Engineer: The target is a putative phage protein from Listeria, possibly just one domain of it, and the binder is a 91-residue minibinder.

Target sequence: MKKITTDYVKGTKNYKQISDDTTPTVPEFVAKWFEENKGKLDYNIWKYIRDWECHPKESAFHNFMNDYRQEALETLILMQYGYYVEKEVEQLYVVEIPQAVVHYDYFLKVVDGQVTISCRSGYPEHPKYHLTEAEIRSVWDGYMELAEEVE

Starting binder: DEEALERILESVIEELDEFEEKYGDSLNAPGSKREIMRIFMFLQAFAYFHFFRQLEENGINPRAYKLRFEIRDENGRLVIVVEIVPRKRRR

The two are predicted to dock like this:
Amino acid sequence: MKKITTDYVKGTKNYKQISDDTTPTVPEFVAKWFEENKGKLDYNIWKYIRDWECHPKESAFHNFMNDYRQEALETLILMQYGYYVEKEVEQLYVVEIPQAVVHYDYFLKVVDGQVTISCRSGYPEHPKYHLTEAEIRSVWDGYMELAEEVE
Amino acid sequence: DEEALERILESVIEELDEFEEKYGDSLNAPGSKREIMRIFMFLQAFAYFHFFRQLEENGINPRAYKLRFEIRDENGRLVIVVEIVPRKRRR
């Protein structure tokens, strides 16, 4: 299963702490263009507009610039102060194995690409306990019924 | 900081006036809508960079305000009106 996350990217301009309420959130293709061009952002925006007819019509970035125009320009300039990127990532889960006979807790974890069973230390916070659906099902499909989403 | 914002707006208007002196024939000449659109995008990019630099230099949060542009027809000429408005988060 996949989910959408937003990751913060620190800006190149560090004047003041800036409110998150006004921080732009952009798709990954906008972030890619910005990161490639931020070293001379004013020049690269000017050049982009100068060469407007040369850009592929199917380009997601060109569609962003063309559809949003004024707002796209403003967004690119504001990204210098920091921004969020929307990314599609795998949903991660934690799995606790119920024990009817003993008082020890057992959990699924990943070590060196292999799923193993472990007693407690660092559960549920340690990343080794955070598994994909594919990793859980590689052991047994029924473990997905015990899986709890990691936020 | 209304006084600083008024000074910043005046400086944006001065920069736009200089832009229009330099490129005004292109803005008002017969031409394709595509060329006019590109000239306006140049003008807006220029104004935005100047505006955000001025906000920084005056210690004003660069994300707290934006420019709003309006294009008016005054006696057959295109006139660009600009104002500073408060911003809410976008995207």

Where do they meet?

Analyst: The binder's second helix lies along a helical face of the target, with hydrophobic residues such as I49, W52 and I77 and charged ones such as E53 and E74. Binder loops reach toward target T22 and Y81. None of these binders has been made or assayed, so structures and binding effects are all predictions.

Engineer: I only have budget for variants that improve predicted binding. Does R91Q qualify?

Analyst: It doesn't; predicted binding is flat. R91, at the binder's tail end, only grazes target T25, and glutamine finds no lasting partner. Binder N61 gains a backbone hydrogen bond to target Y15, with no evident benefit.

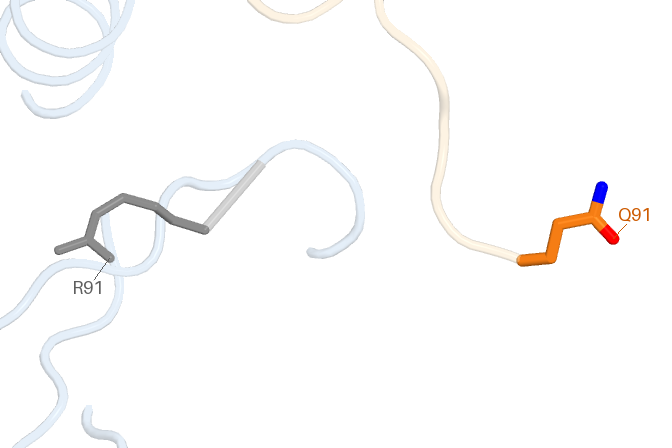
R91Q, with the old binder overlaid on the new pose and no target residue near enough to draw; close-ups show old side chains in gray, new ones in orange and target residues in blue. Only one of the repeated predictions is pictured each time, with dashes for its possible hydrogen bonds; the discussion ignores those that don't recur across predictions.

Engineer: So if I introduce R38K, does binding go down?

Analyst: No, it is predicted to go up. In the second helix, R38 rests against target I49 and W52. Lysine keeps both, adds contact with R50 and E53, hydrogen-bonds to the R50 backbone and forms a salt bridge with E53. Both side chains are positive, so lysine's shorter reach and compact tip probably place the charge better. This becomes the parent sequence.

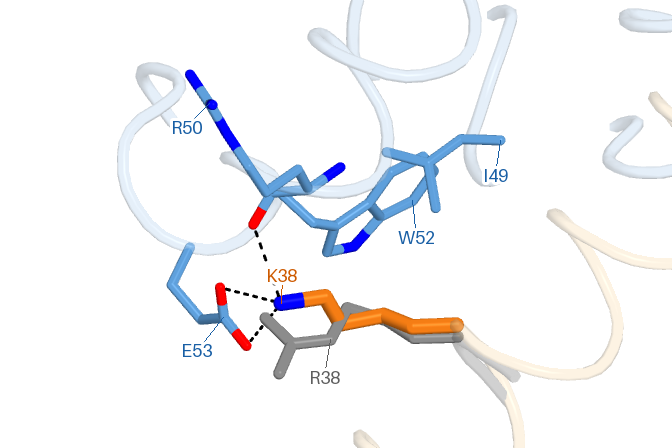
R38K with target I49, R50, W52 and E53.

Engineer: Label the F52A variant as gain, loss or neutral.

Analyst: Neutral for predicted binding. F52, further along that helix, covers target E74, I77 and L78, whereas alanine touches Y81. Binder R63 picks up L78, perhaps compensating, while binder E56 loses its salt bridge with target K13.

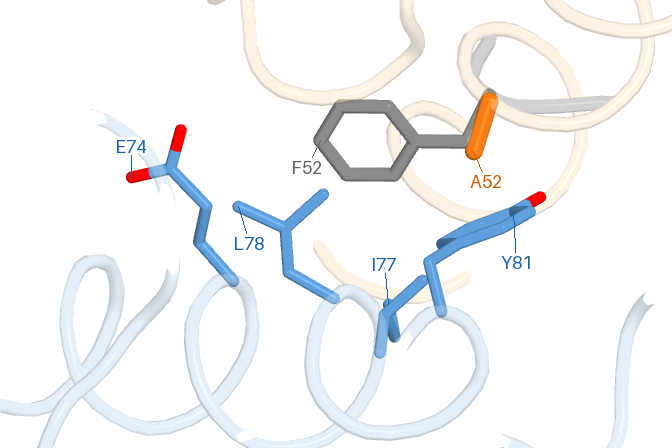
F52A with target E74, I77, L78 and Y81.

Engineer: I'm planning to introduce F42Y. What happens to binding?

Analyst: It stays put in the prediction. The helix residue F42 sits against target W46, I49 and R50. Tyrosine keeps the first two and hydrogen-bonds to the R50 backbone. That may be offset elsewhere, as binder K38 stops packing against target E53 and the salt bridge from binder E56 to target K13 disappears.

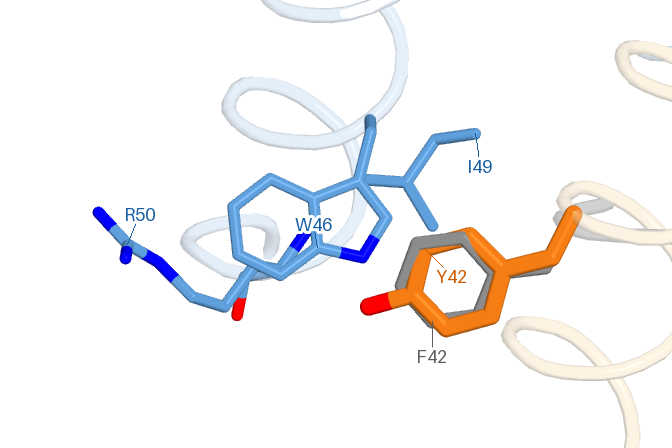
F42Y with target W46, I49 and R50.

Engineer: Is K38M an upgrade over the parent sequence?

Analyst: No, it's a predicted downgrade. Methionine is similar in length but uncharged. It gives up lysine's hydrogen bond and salt bridge and merely brushes target I49 and R50. Binder R34 now pairs with target E53, and binder R90 bonds backbone to backbone with target D21, but these apparently cannot replace the lysine.

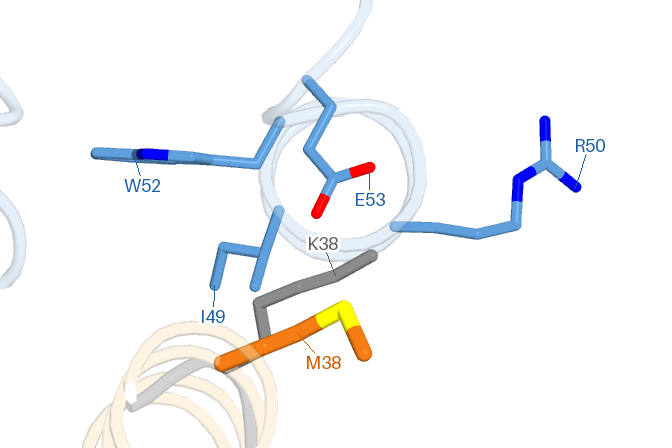
K38M with target I49, R50, W52 and E53.

Engineer: Does Y48L earn a place in my budget?

Analyst: It does; predicted binding goes up. Y48, in the second helix, contacts target E74 and I77. Leucine keeps only E74, and binder F52 loses its own contact with E74. The contacts don't explain the gain, though a smaller side chain may sit more comfortably here. The parent sequence is now R38K/Y48L.

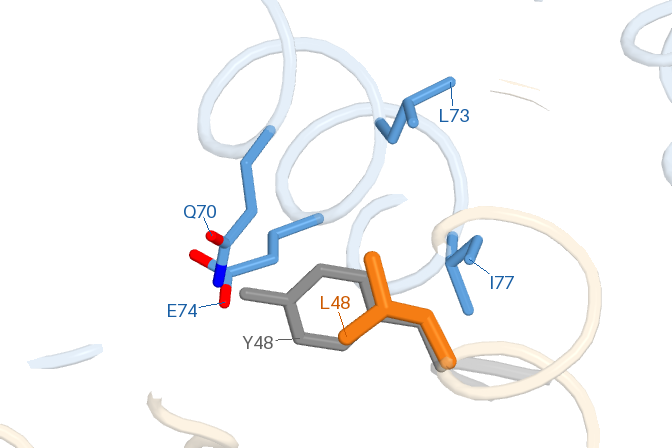
Y48L with target Q70, L73, E74 and I77.

Engineer: If I introduce R63H, does binding drop?

Analyst: No, it is expected to hold steady. From a binder loop, R63 touches target T22, T23 and Y81, and hydrogen-bonds to T23 and the backbones of Y81 and G82. The shorter histidine touches T22 and L78 and makes none of those bonds. They may be worth little overall, since water can satisfy the same groups.

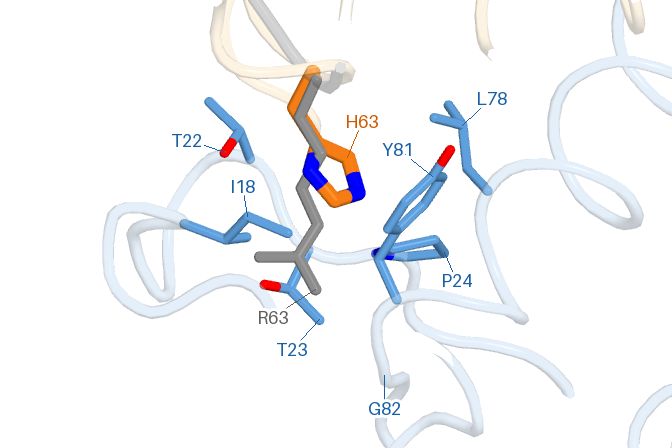
R63H with target I18, T22, T23, P24, L78, Y81 and G82.

Engineer: How would you label P62Y: gain, loss or neutral?

Analyst: A large loss in predicted binding. The loop residue P62 nestles against target Y15 and Y81. Tyrosine retains only Y81, and the pose shifts. Binder E56 loses its salt bridge to target K13 and hydrogen bond to Y81, and binder R63 loses its bond to the G82 backbone. Binder L48 and F52 gain contact with target I77 and E74, respectively, without rescuing it. Proline's compactness or rigidity probably helps keep this region seated.

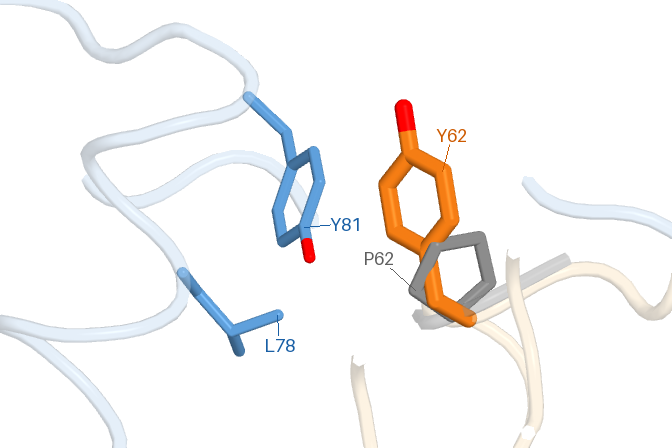
P62Y, with the old binder overlaid on the new pose, beside target L78 and Y81.

Engineer: What happens to binding with F49S?

Analyst: The prediction stays put. F49 extends from the helix to target L41, D42, I45 and I77. Serine trades all that packing for a hydrogen bond to D42. The bond may compensate, but the contacts don't fully explain why losing the ring costs so little.

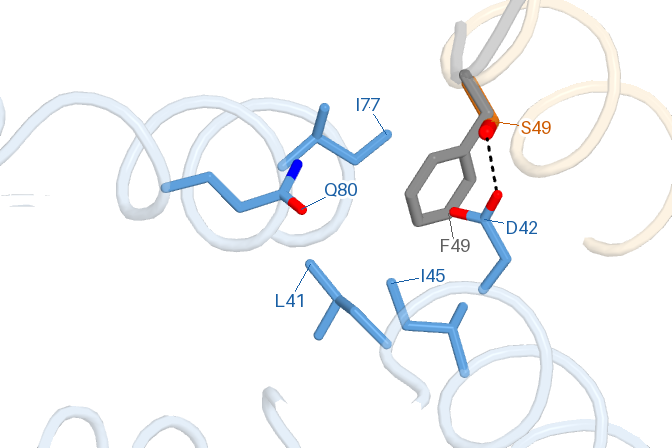
F49S with target L41, D42, I45, I77 and Q80.

Engineer: Is E56H an upgrade?

Analyst: No, it's a predicted sideways move. Late in the helix, E56 forms a salt bridge with target K13 and both touches and hydrogen-bonds to Y81. Histidine instead lies against Y15 and Y81 and bonds to the K16 backbone, plausibly an even trade. Binder F52 regains target E74, while binder M41 loses target L73.

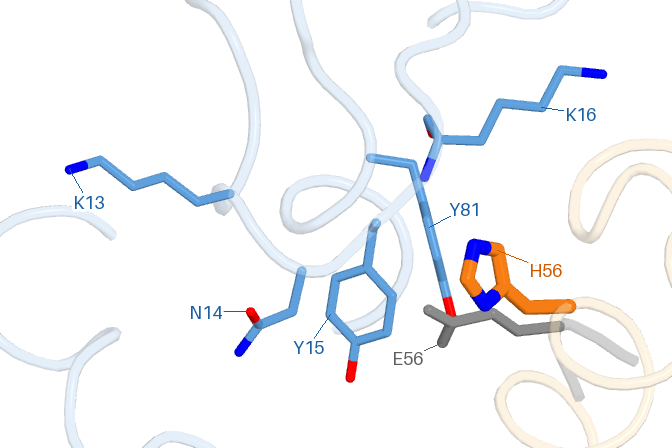
E56H with target K13, N14, Y15, K16 and Y81.

Engineer: Does F52A qualify for my budget now that the parent sequence carries Y48L?

Analyst: It doesn't; predicted binding is flat. Here F52 contacts target I77 and L78, while alanine only skims I77 and Y81. Binder R63 again picks up L78. The ring looks dispensable on both backgrounds.

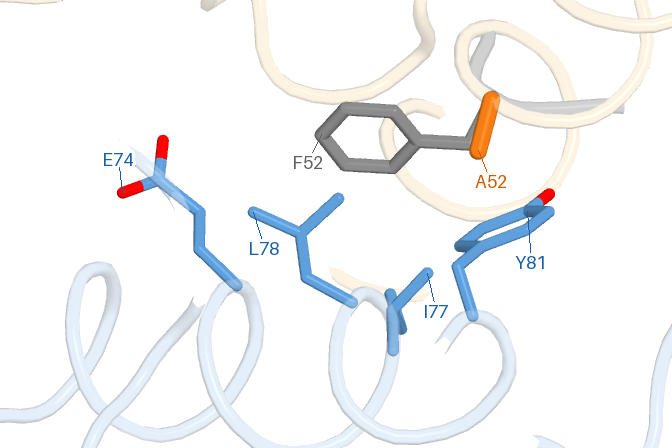
F52A on the R38K/Y48L parent sequence, with target E74, I77, L78 and Y81.

Engineer: So if I introduce A45N, does binding go down?

Analyst: No, it holds steady in the prediction. In mid-helix, A45 touches target L73, and asparagine touches target I45 instead. There seems to be room for a somewhat larger polar group, but it gains no hydrogen bond.

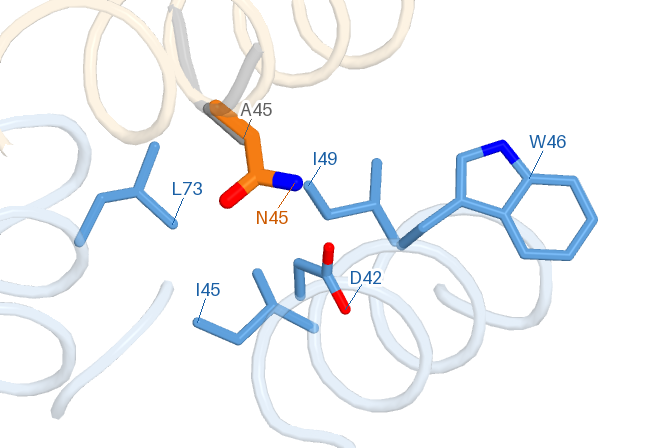
A45N with target D42, I45, W46, I49 and L73.

Engineer: Gain, loss or neutral for F69M?

Analyst: Neutral, as predicted binding goes. F69, in the binder's first strand, leans on target Q70, which methionine scarcely reaches. Binder F52 regains target E74. The ring's contact with Q70 is probably peripheral.

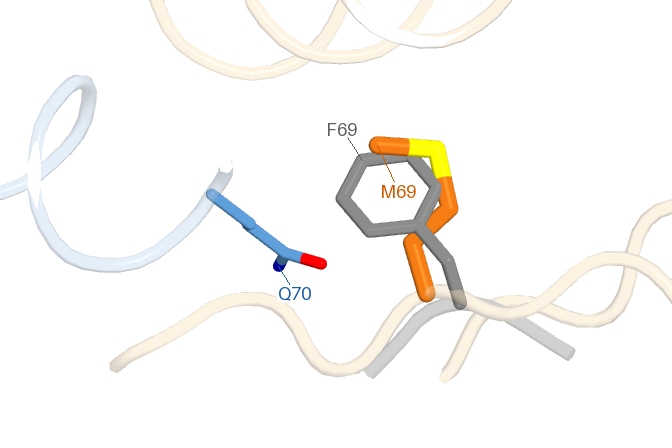
F69M with target Q70.

Engineer: I'm planning on G31M. What does binding do?

Analyst: It is expected to stay put. Neither glycine nor methionine at this binder loop position keeps contact with the target, so the added hydrophobic surface has nothing there to engage.

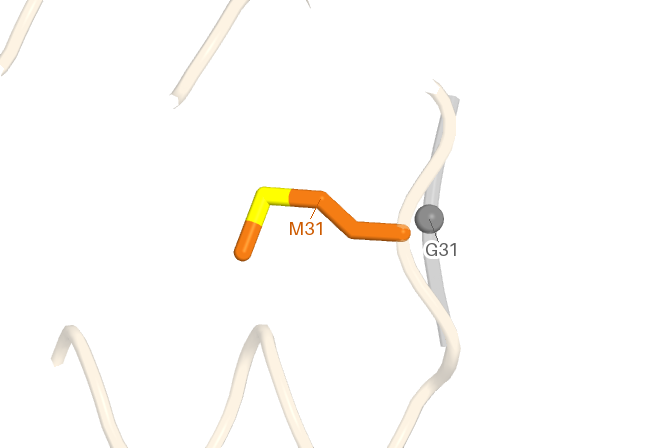
G31M, with no target residue near enough to draw.

Engineer: Is K38N an upgrade over the parent sequence?

Analyst: No, it's a predicted downgrade. Short, neutral asparagine keeps only target W52, giving up I49, the R50 backbone bond and the E53 salt bridge. Binder M37 also loses target W52 and R69, and binder Q44 stops packing against target Q70. Binder R34 pairs with E53, again without making up the difference. Polarity alone seems insufficient.

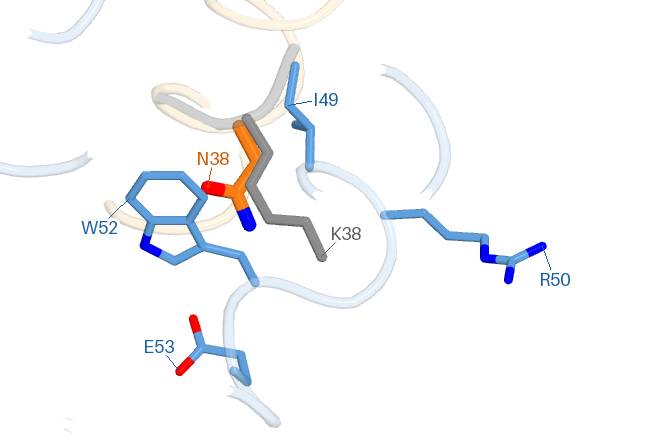
K38N with target I49, R50, W52 and E53.

Engineer: Does the K38F mutation make my budget?

Analyst: It doesn't; predicted binding goes down. The ring touches target W52 and E53 but can make neither lysine's hydrogen bond nor its salt bridge. Binder M37 loses target W52 and R69, and binder M41 loses target L73. Bulk appears to be no substitute for a well-placed charge.

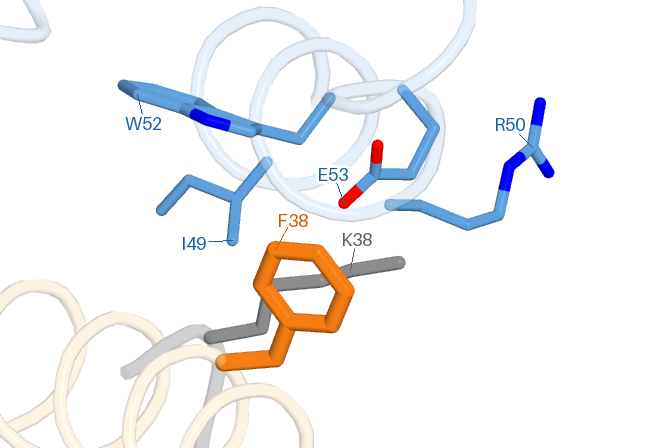
K38F with target I49, R50, W52 and E53.

Engineer: Which design is best overall?

Analyst: R38K/Y48L. Its predicted binding is far better than the starting binder's, and its interface is modelled with confidence.

Final binder: DEEALERILESVIEELDEFEEKYGDSLNAPGSKREIMKIFMFLQAFALFHFFRQLEENGINPRAYKLRFEIRDENGRLVIVVEIVPRKRRR

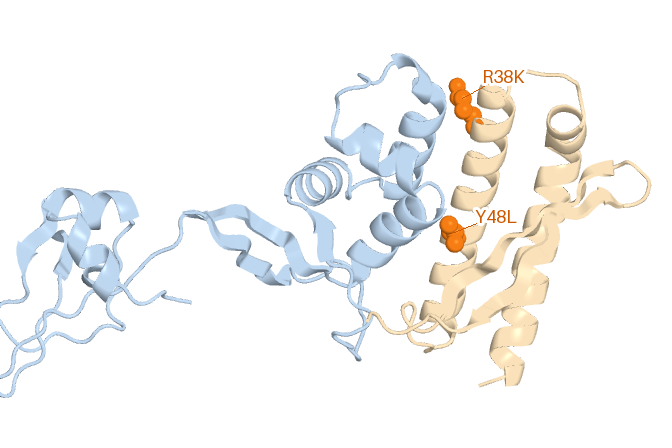
The whole final complex, with the target pale blue, the binder pale orange and the side chains changed by R38K/Y48L as orange spheres.

Engineer: What does this target want from a binder?

Analyst: The predictions favor lysine at binder position 38, with its carbon chain against target I49 and W52 and its charge reaching E53 and the R50 backbone. Arginine does less well, and methionine, asparagine and phenylalanine all fall short of lysine. They also favor leucine over tyrosine at 48, beside target E74, and keeping proline at 62, against target Y15 and Y81.

Binder M37, M41 and F42 supply hydrophobic packing around target W46, I49 and W52, though the methionines are never varied and 42 accepts tyrosine. Binder positions 45, 49, 52, 56, 63 and 69 touch the target yet tolerate the individual mutations tried, and those at 31 and 91 bring nothing. The changes to avoid are removing the charge at 38 and, above all, putting a bulky tyrosine at 62.